The target is an archaeal protein containing a DUF5655 domain. The site lies on its helices, where acidic side chains sit beside aromatic and aliphatic ones, and the binder is a nanobody.

Target sequence: MSIDEKSEKLSLSDHLARLSEPARNMLMDIRDYVLSLPSVIEEIRPHRIVYSKGFNMRIFMDIEPAMNMLAVNIKTESRAPPSRILLRSINQLQDLYGMIRKAYEHA

Starting nanobody: EVQLVESGGGLVQTGDSLRLSCAASGSILSNRNPAWFRQAPGKQRELVARVFRTGITEYADFAKVRFTISRDTAKQTVYLQMSSLRPEDTAVYYCAVFLDGRYYWGQGTQVTVSS

Modelled complex:
């Protein structure tokens, strides 16, 4: 099935276990969207999940899971602080995916 | 195992509609992100549409107005409704499911749109 299933699920499972079901579903969909982009590297840390573009090792976003929401930090411009977006509803995902694509392409 | 079988392709005329179906084995579509891709001769395989577990959909620009992806989880089937077909839509259409960082593919169904 998946070469990373055992090790990634254990670390990812810690984040998922602390989330409400709606936030869990949003995290999994965002993760799948980001991992569908070429050459993305995911790093799962104790308090956040970090995404970088592999060749340049440029971090372009991270996700801080919290019980009922996700805080997403996205770097769409190189000389500005990352934009911080608080996700509480699936209605926000369409706009978020556009921002992720822009940040990925800028990195 | 992941098994996806597309059907509904064929030869149609410009302006026609066509509905593609993809039967998935077992419960593959439960809590997964199914998609349709297409590949024309000499071109790279490209996303047509996908639907996420939250119900959010994504369409390629060429498909946004004319195509609709949907799924029936109880029947383990995903659909692509295509309308206003054009000769440039001629391609092999593949059903796919995204799982753990990669797509798993069906065998494809040919759609040919004549002028």
């Amino acid at each position: 099935m998946s070469i990373d299933e055992k090790s990634e699920k254990l670390s990812l499972s810690d984040h998922l276990a602390r989330l409400s079901e709606p936030a869990r579903n949003m995290l999994m969909d965002i993760r799948d969207y980001v991992l569908s982009l070429p050459s993305v590297i995911e790093e799962i840390r104790p308090h956040r999940i970090v995404y970088s573009k592999g060749f340049n090792m440029r971090i372009f976003m991270d996700i801080e899971p919290a019980m009922n929401m996700l805080a997403v930090n996205i770097k769409t411009e190189s000389r500005a602080p990352p934009s911080r977006i608080l996700l509480r509803s699936i209605n926000q995902l369409q706009d978020l995916y556009g921002m992720i694509r822009k940040a990925y392409e800028h990195a | 195992e992941v098994q996806l079988v597309e059907s509904g392709g064929g030869l149609v005329q410009t302006g026609d509609s066509l509905r593609l179906s993809c039967a998935a084995s077992g419960s593959i579509l439960s809590n997964r992100n199914p998609a349709w891709f297409r590949q024309a001769p000499g071109k790279q395989r490209e996303l047509v549409a996908r639907v996420f577990r939250t119900g959010i959909t994504e369409y390629a620009d060429f498909a946004k107005v004319r195509f609709t992806i949907s799924r029936d989880t109880a029947k383990q089937t995903v659909y692509l409704q295509m309308s206003s077909l054009r000769p440039e839509d001629t391609a092999v259409y593949y059903c796919a499911v995204f799982l753990d960082g990669r797509y798993y593919w069906g065998q494809g169904t040919q759609v040919t749109v004549s002028s």

Every structure and change in binding described here is computed, not measured. Residues are numbered sequentially along each chain, not by an antibody scheme.

At the start, the nanobody's CDR2 loop makes most of the contacts, including salt bridges from R53 to the target's D29 and D32. Each step mutates the working design, the best nanobody so far.

Consider E58L in CDR2 with F98L in CDR3. Do they raise, lower or preserve binding?

Prediction: They lower it. Binder E58 only grazes the target's Y33 and R101, while binder F98 rests against target D32, L35 and S36. The variant has no reliable pose, so the cause is unclear, and the starting design stays.

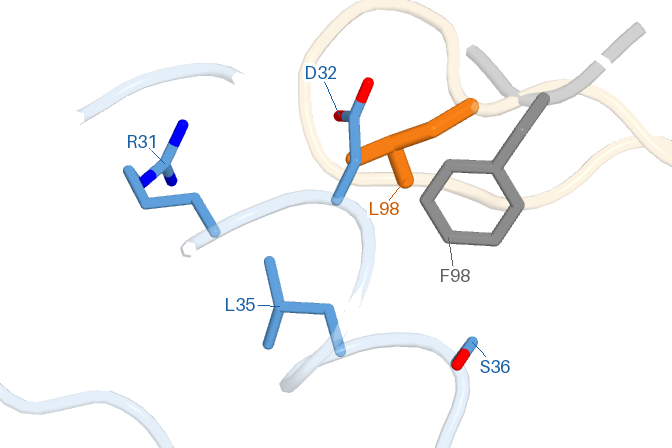
F98L beside target R31, D32, L35 and S36, with the old side chain gray, the new one orange and the target's residues blue. Only one of the repeated predictions is pictured each time, with dashes for its possible hydrogen bonds; the discussion ignores those that don't recur across predictions.

Does N33V in CDR1, paired with E58L, enhance affinity over the working design?

Prediction: Yes, greatly. Binder V33 trades a hydrogen bond to target D32 for simple contact, and binder L58 settles against target Y33 and Y97. Leucine plausibly suits those rings better than a charged glutamate, though neither mutation is tested alone. Both are carried forward.

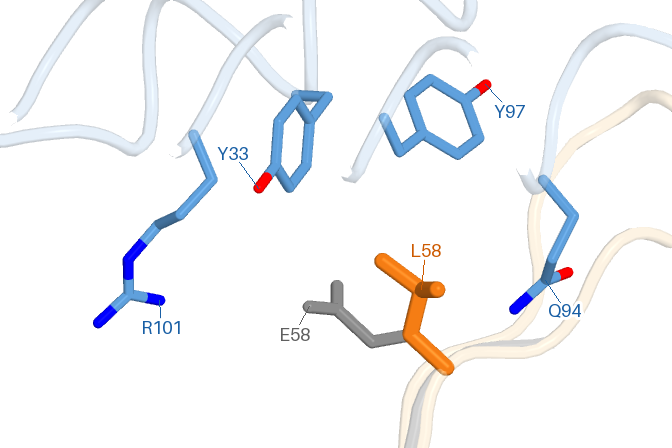
E58L beside target Y33, Q94, Y97 and R101.

True or false: with F52Y and R53L in CDR2, the nanobody binds less tightly than the working design.

Prediction: True, far less tightly. Leucine cannot reproduce binder R53's salt bridges or its hydrogen bond to the target's M28 backbone. Tyrosine also adds a hydroxyl where binder F52 meets target D29, Y33 and Y97. No credible pose emerges, and both are dropped.

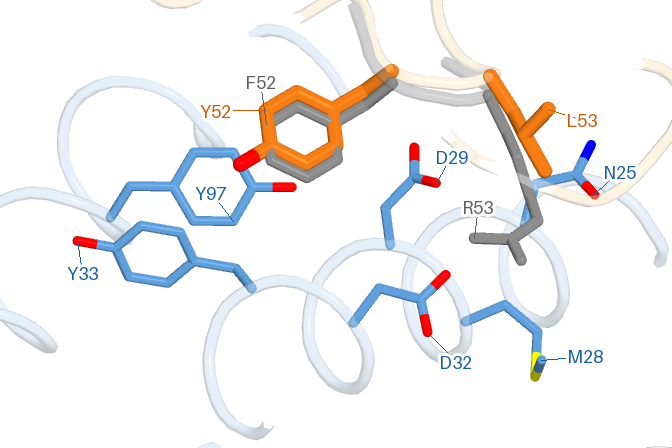
F52Y and R53L, overlaid on the earlier pose, near target M28, D29, D32, Y33 and Y97.

What do R53L and F98Y do to target engagement?

Prediction: Probably much weaker engagement, with no dependable pose. The binder's ring at 98 gains a hydroxyl near target L35 and S36, but the feature shared with the previous step is the loss of arginine, which casts suspicion on R53L. Neither is kept.

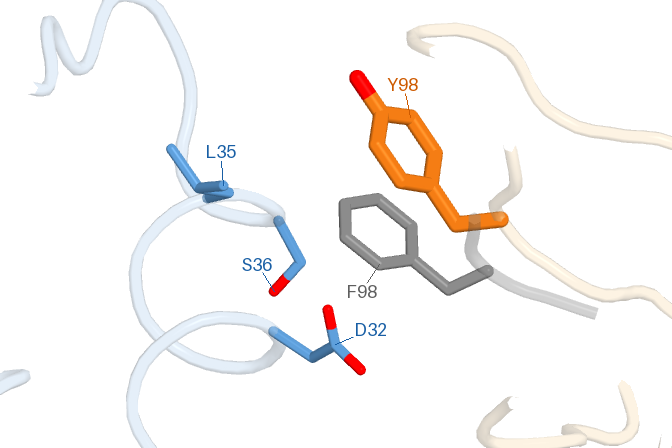
F98Y, overlaid on the earlier pose, near target D32, L35 and S36.

Take T54N and L58F, both in CDR2. Does binding rise, fall or hold?

Prediction: It falls sharply. Binder T54 hydrogen-bonds to target D29 while nestling among N25, M26, I90 and L93. Asparagine lacks its methyl group, and phenylalanine at 58 needs more room beside the target's tyrosines. Either could be costly, but the pose is too uncertain to tell. Both are discarded.

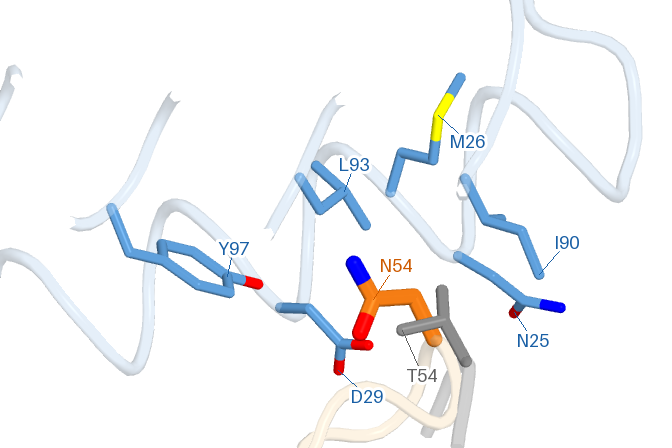
T54N, overlaid on the earlier pose, near target M26, D29, I90 and L93.

Does the F52M, T54Y variant show higher affinity than the working design?

Prediction: No, far lower. Binder M52 loses touch with target Y33. Binder Y54 still reaches target I90 and L93, but gives up N25, M26 and the hydrogen bonds to D29, and binder R53 loses target M28. New contacts elsewhere, including a salt bridge from binder D61 to target R101, apparently cannot compensate. The working design stands.

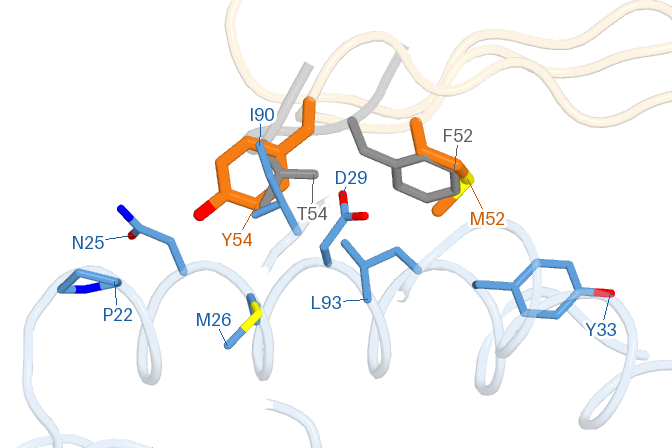
T54Y and F52M near target M26, D29, Y33, I90 and L93.

True or false: R50Y with F52L, in CDR2, loosens binding.

Prediction: True, by a wide margin. The pair removes the binder arginine that hydrogen-bonds to target S36 and the ring lying against target Y33 and Y97. Leucine may cover those tyrosines poorly, though no trustworthy pose is available to check. Neither carries forward.

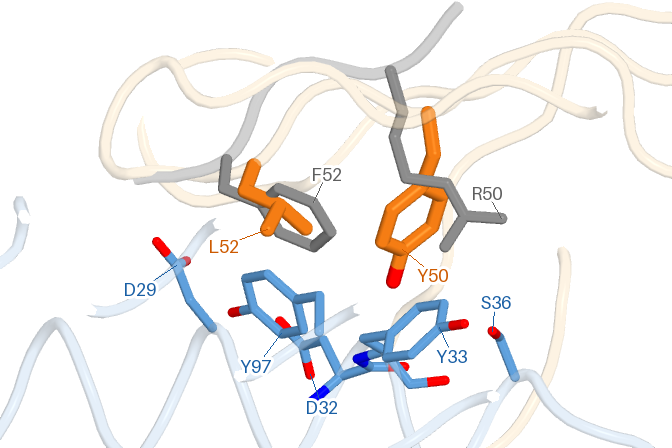
F52L and R50Y near target D29, Y33, S36 and Y97.

Predict the consequence of R53G and F98M for engagement.

Prediction: Probably far weaker engagement, and the pose is unresolved. Glycine leaves binder position 53 with no side chain to offer the target's aspartates, while methionine replaces the ring beside target L35. The missing charge is a likely cause, and both mutations are set aside.

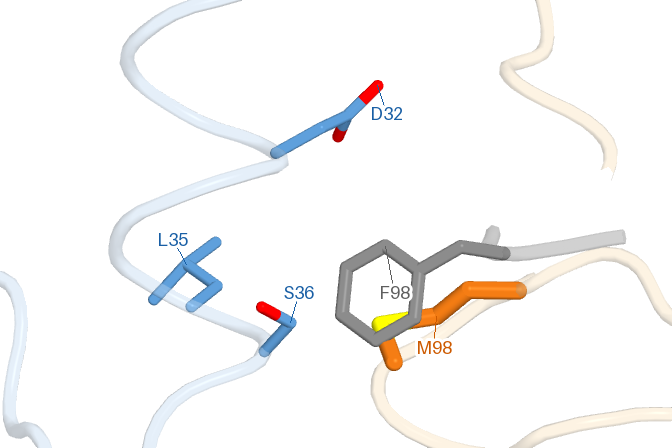
F98M, overlaid on the earlier pose, near target D32, L35 and S36.

Consider R53N with L58M. Is binding raised, lowered or preserved?

Prediction: Greatly lowered. Asparagine can hydrogen-bond, but it is short and neutral, so polarity alone may not satisfy target D29 and D32. Methionine keeps binder position 58 hydrophobic, and its effect cannot be separated out. The pair yields no convincing pose and is dropped.

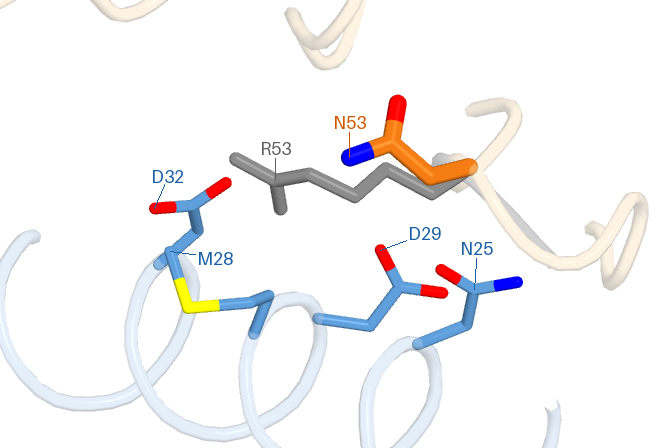
R53N near target N25, M28, D29 and D32.

Do T54P and F98K improve affinity over the working design?

Prediction: No, it is much diminished, with no settled pose. Proline has neither the hydroxyl nor the backbone NH that binder T54 can offer target D29. Lysine brings a charge near target D32, but also near hydrophobic L35. Neither is adopted.

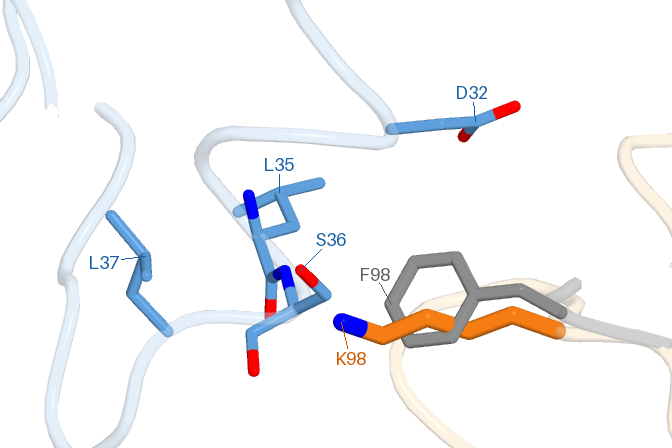
F98K, overlaid on the earlier pose, near target D32, L35, S36 and L37.

True or false: V33N, I56V and L58E together weaken binding.

Prediction: True, severely. Two of these undo the second step, and I56V shortens a CDR2 side chain touching target L93 and Y97. The pose is uncertain, but the result fits the idea that binder V33, L58 or both are valuable. The working design keeps them.

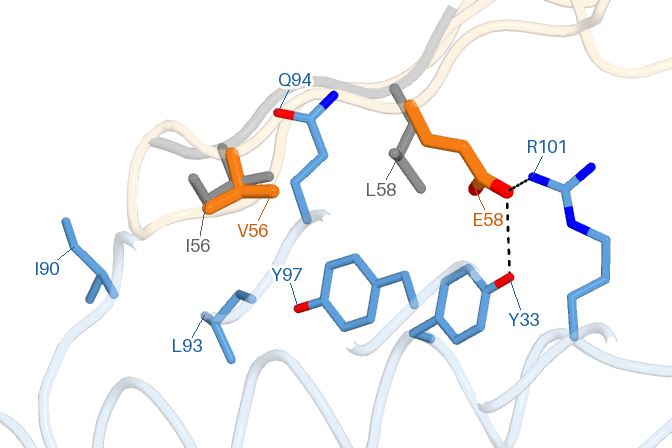
I56V and L58E near target Y33, L93, Y97 and R101.

How do F98K and Y103H, both in CDR3, affect engagement?

Prediction: Probably much weaker engagement. Binder Y103 only brushes target S36, so lysine in place of the well-packed ring at 98 is the likelier culprit. Without a reliable pose that remains an inference, and the pair is discarded.

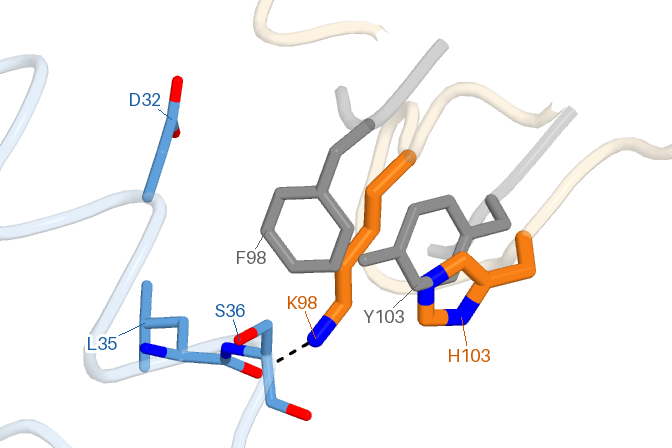
F98K and Y103H near target D32, L35 and S36.

Consider I56V, F98L and, in CDR3, R102K. Do they raise, lower or preserve binding?

Prediction: They raise it. Binder V56 keeps target L93 and Y97, binder L98 keeps target D32 and S36 but releases L35, and position 102 has no lasting contact before or after. Binder D100 and G101 gain backbone hydrogen bonds to target D32, although this brings two aspartates close. Binder V33's contact with that residue disappears, as does R50's bond to target S36.

The new CDR3 bonds may explain the gain. I56V and F98L each appear earlier in weaker variants, so context seems to matter. All three join the working design.

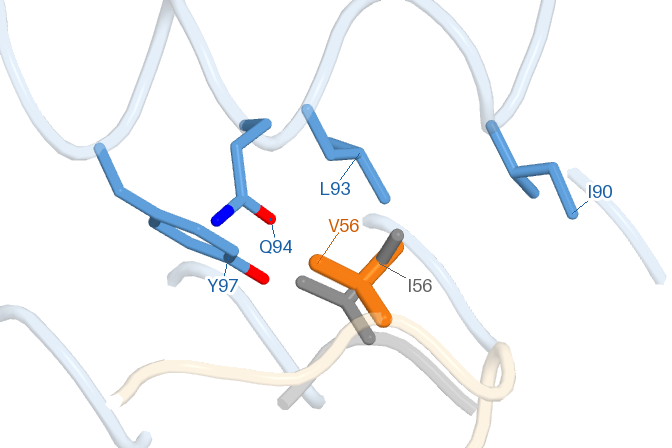
I56V beside target I90, L93, Q94 and Y97.

Does the F52M, L58M, G101P variant have enhanced affinity?

Prediction: No, greatly reduced. Flexible methionines replace two binder residues lying against target Y33 and Y97, and proline removes the backbone NH at binder 101, likely disrupting its bond to target D32. No clear pose helps apportion the loss, and none is kept.

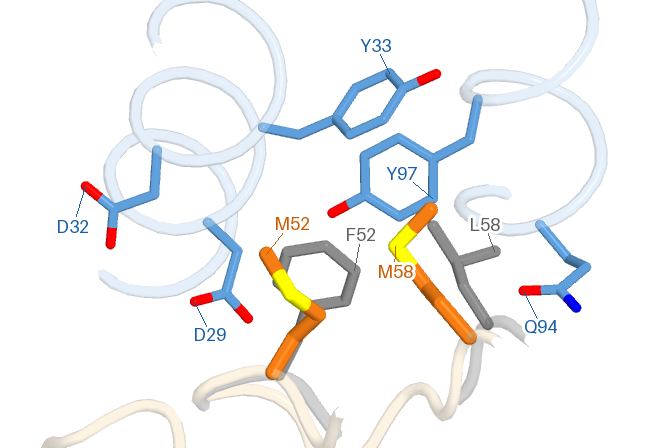
F52M and L58M near target D29, Y33, Q94 and Y97.

True or false: R32Y in CDR1, with Y103H, binds less tightly than the working design.

Prediction: False; it binds more tightly. Binder position 32 makes no persistent contact with either side chain, and H103 skims target S36 just as tyrosine does. The contacts do not explain this gain. Both are carried forward.

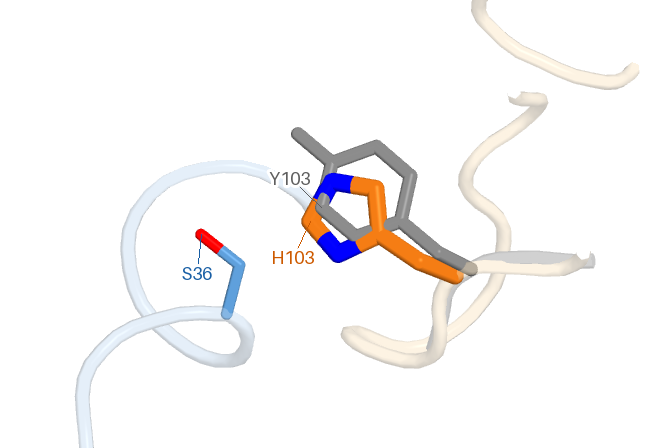
Y103H beside target S36.

Predict the effect of F52Y, plus L99Y and G101E in CDR3, on engagement.

Prediction: Probably far weaker engagement, without a credible pose. Binder 52 again gains a hydroxyl, and binder 99, in only marginal contact with target D32, grows bulkier. Glutamate at binder 101 may be repelled by that same aspartate. All three are dropped.

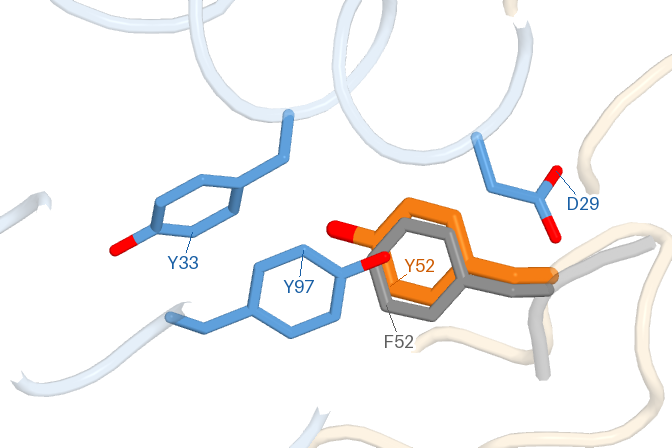
F52Y near target D29, Y33 and Y97.

Take R53K with D100G and G101E. Does binding rise, fall or hold?

Prediction: It falls steeply, and the pose is unresolved. Lysine keeps the charge at binder 53 but offers fewer hydrogen-bonding options than arginine. D100G removes a salt bridge to target R31, and G101E again puts an acid near target D32. Any of these could contribute, and the working design stays.

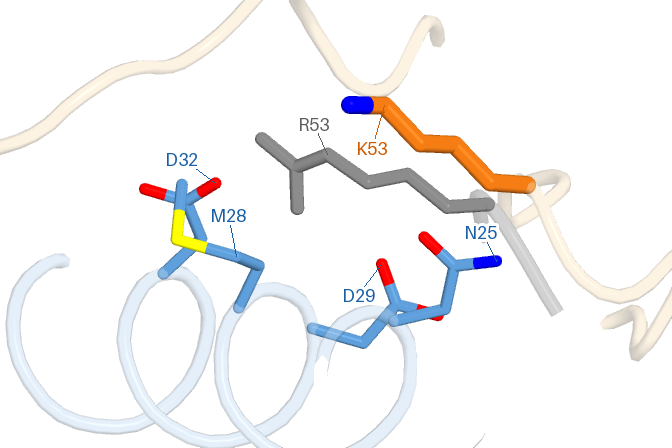
R53K, overlaid on the earlier pose, near target N25, M28, D29 and D32.

The best design overall carries R32Y, N33V, I56V, E58L, F98L, R102K and Y103H. It has a confidently modelled interface and is predicted to bind far better than the start.

Final nanobody: EVQLVESGGGLVQTGDSLRLSCAASGSILSNYVPAWFRQAPGKQRELVARVFRTGVTLYADFAKVRFTISRDTAKQTVYLQMSSLRPEDTAVYYCAVLLDGKHYWGQGTQVTVSS

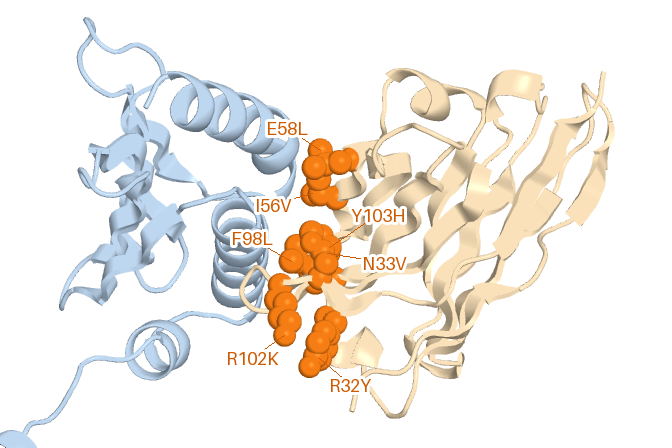
The final complex, with the target pale blue, the binder pale orange and side chains that differ from the start as orange spheres.

The predictions favor a binder anchored by CDR2: arginine at 53 for the target's D29 and D32, phenylalanine at 52 against its Y33 and Y97, and threonine at 54 to hydrogen-bond to D29 within hydrophobic surroundings. Aliphatic side chains, valine at 56 and leucine at 58, cover the target's L93 and Y97, while binder T57's backbone bonds to target Q94. In CDR3, the favored design has leucine at 98, aspartate at 100 facing target R31, and glycine at 101 with its backbone bonded to target D32.

The predictions discourage replacing binder F52, R53 or T54, putting lysine at 98, or putting proline or glutamate at 101. Because mutations always come in groups, these are patterns across variants, and no single residue's contribution is established.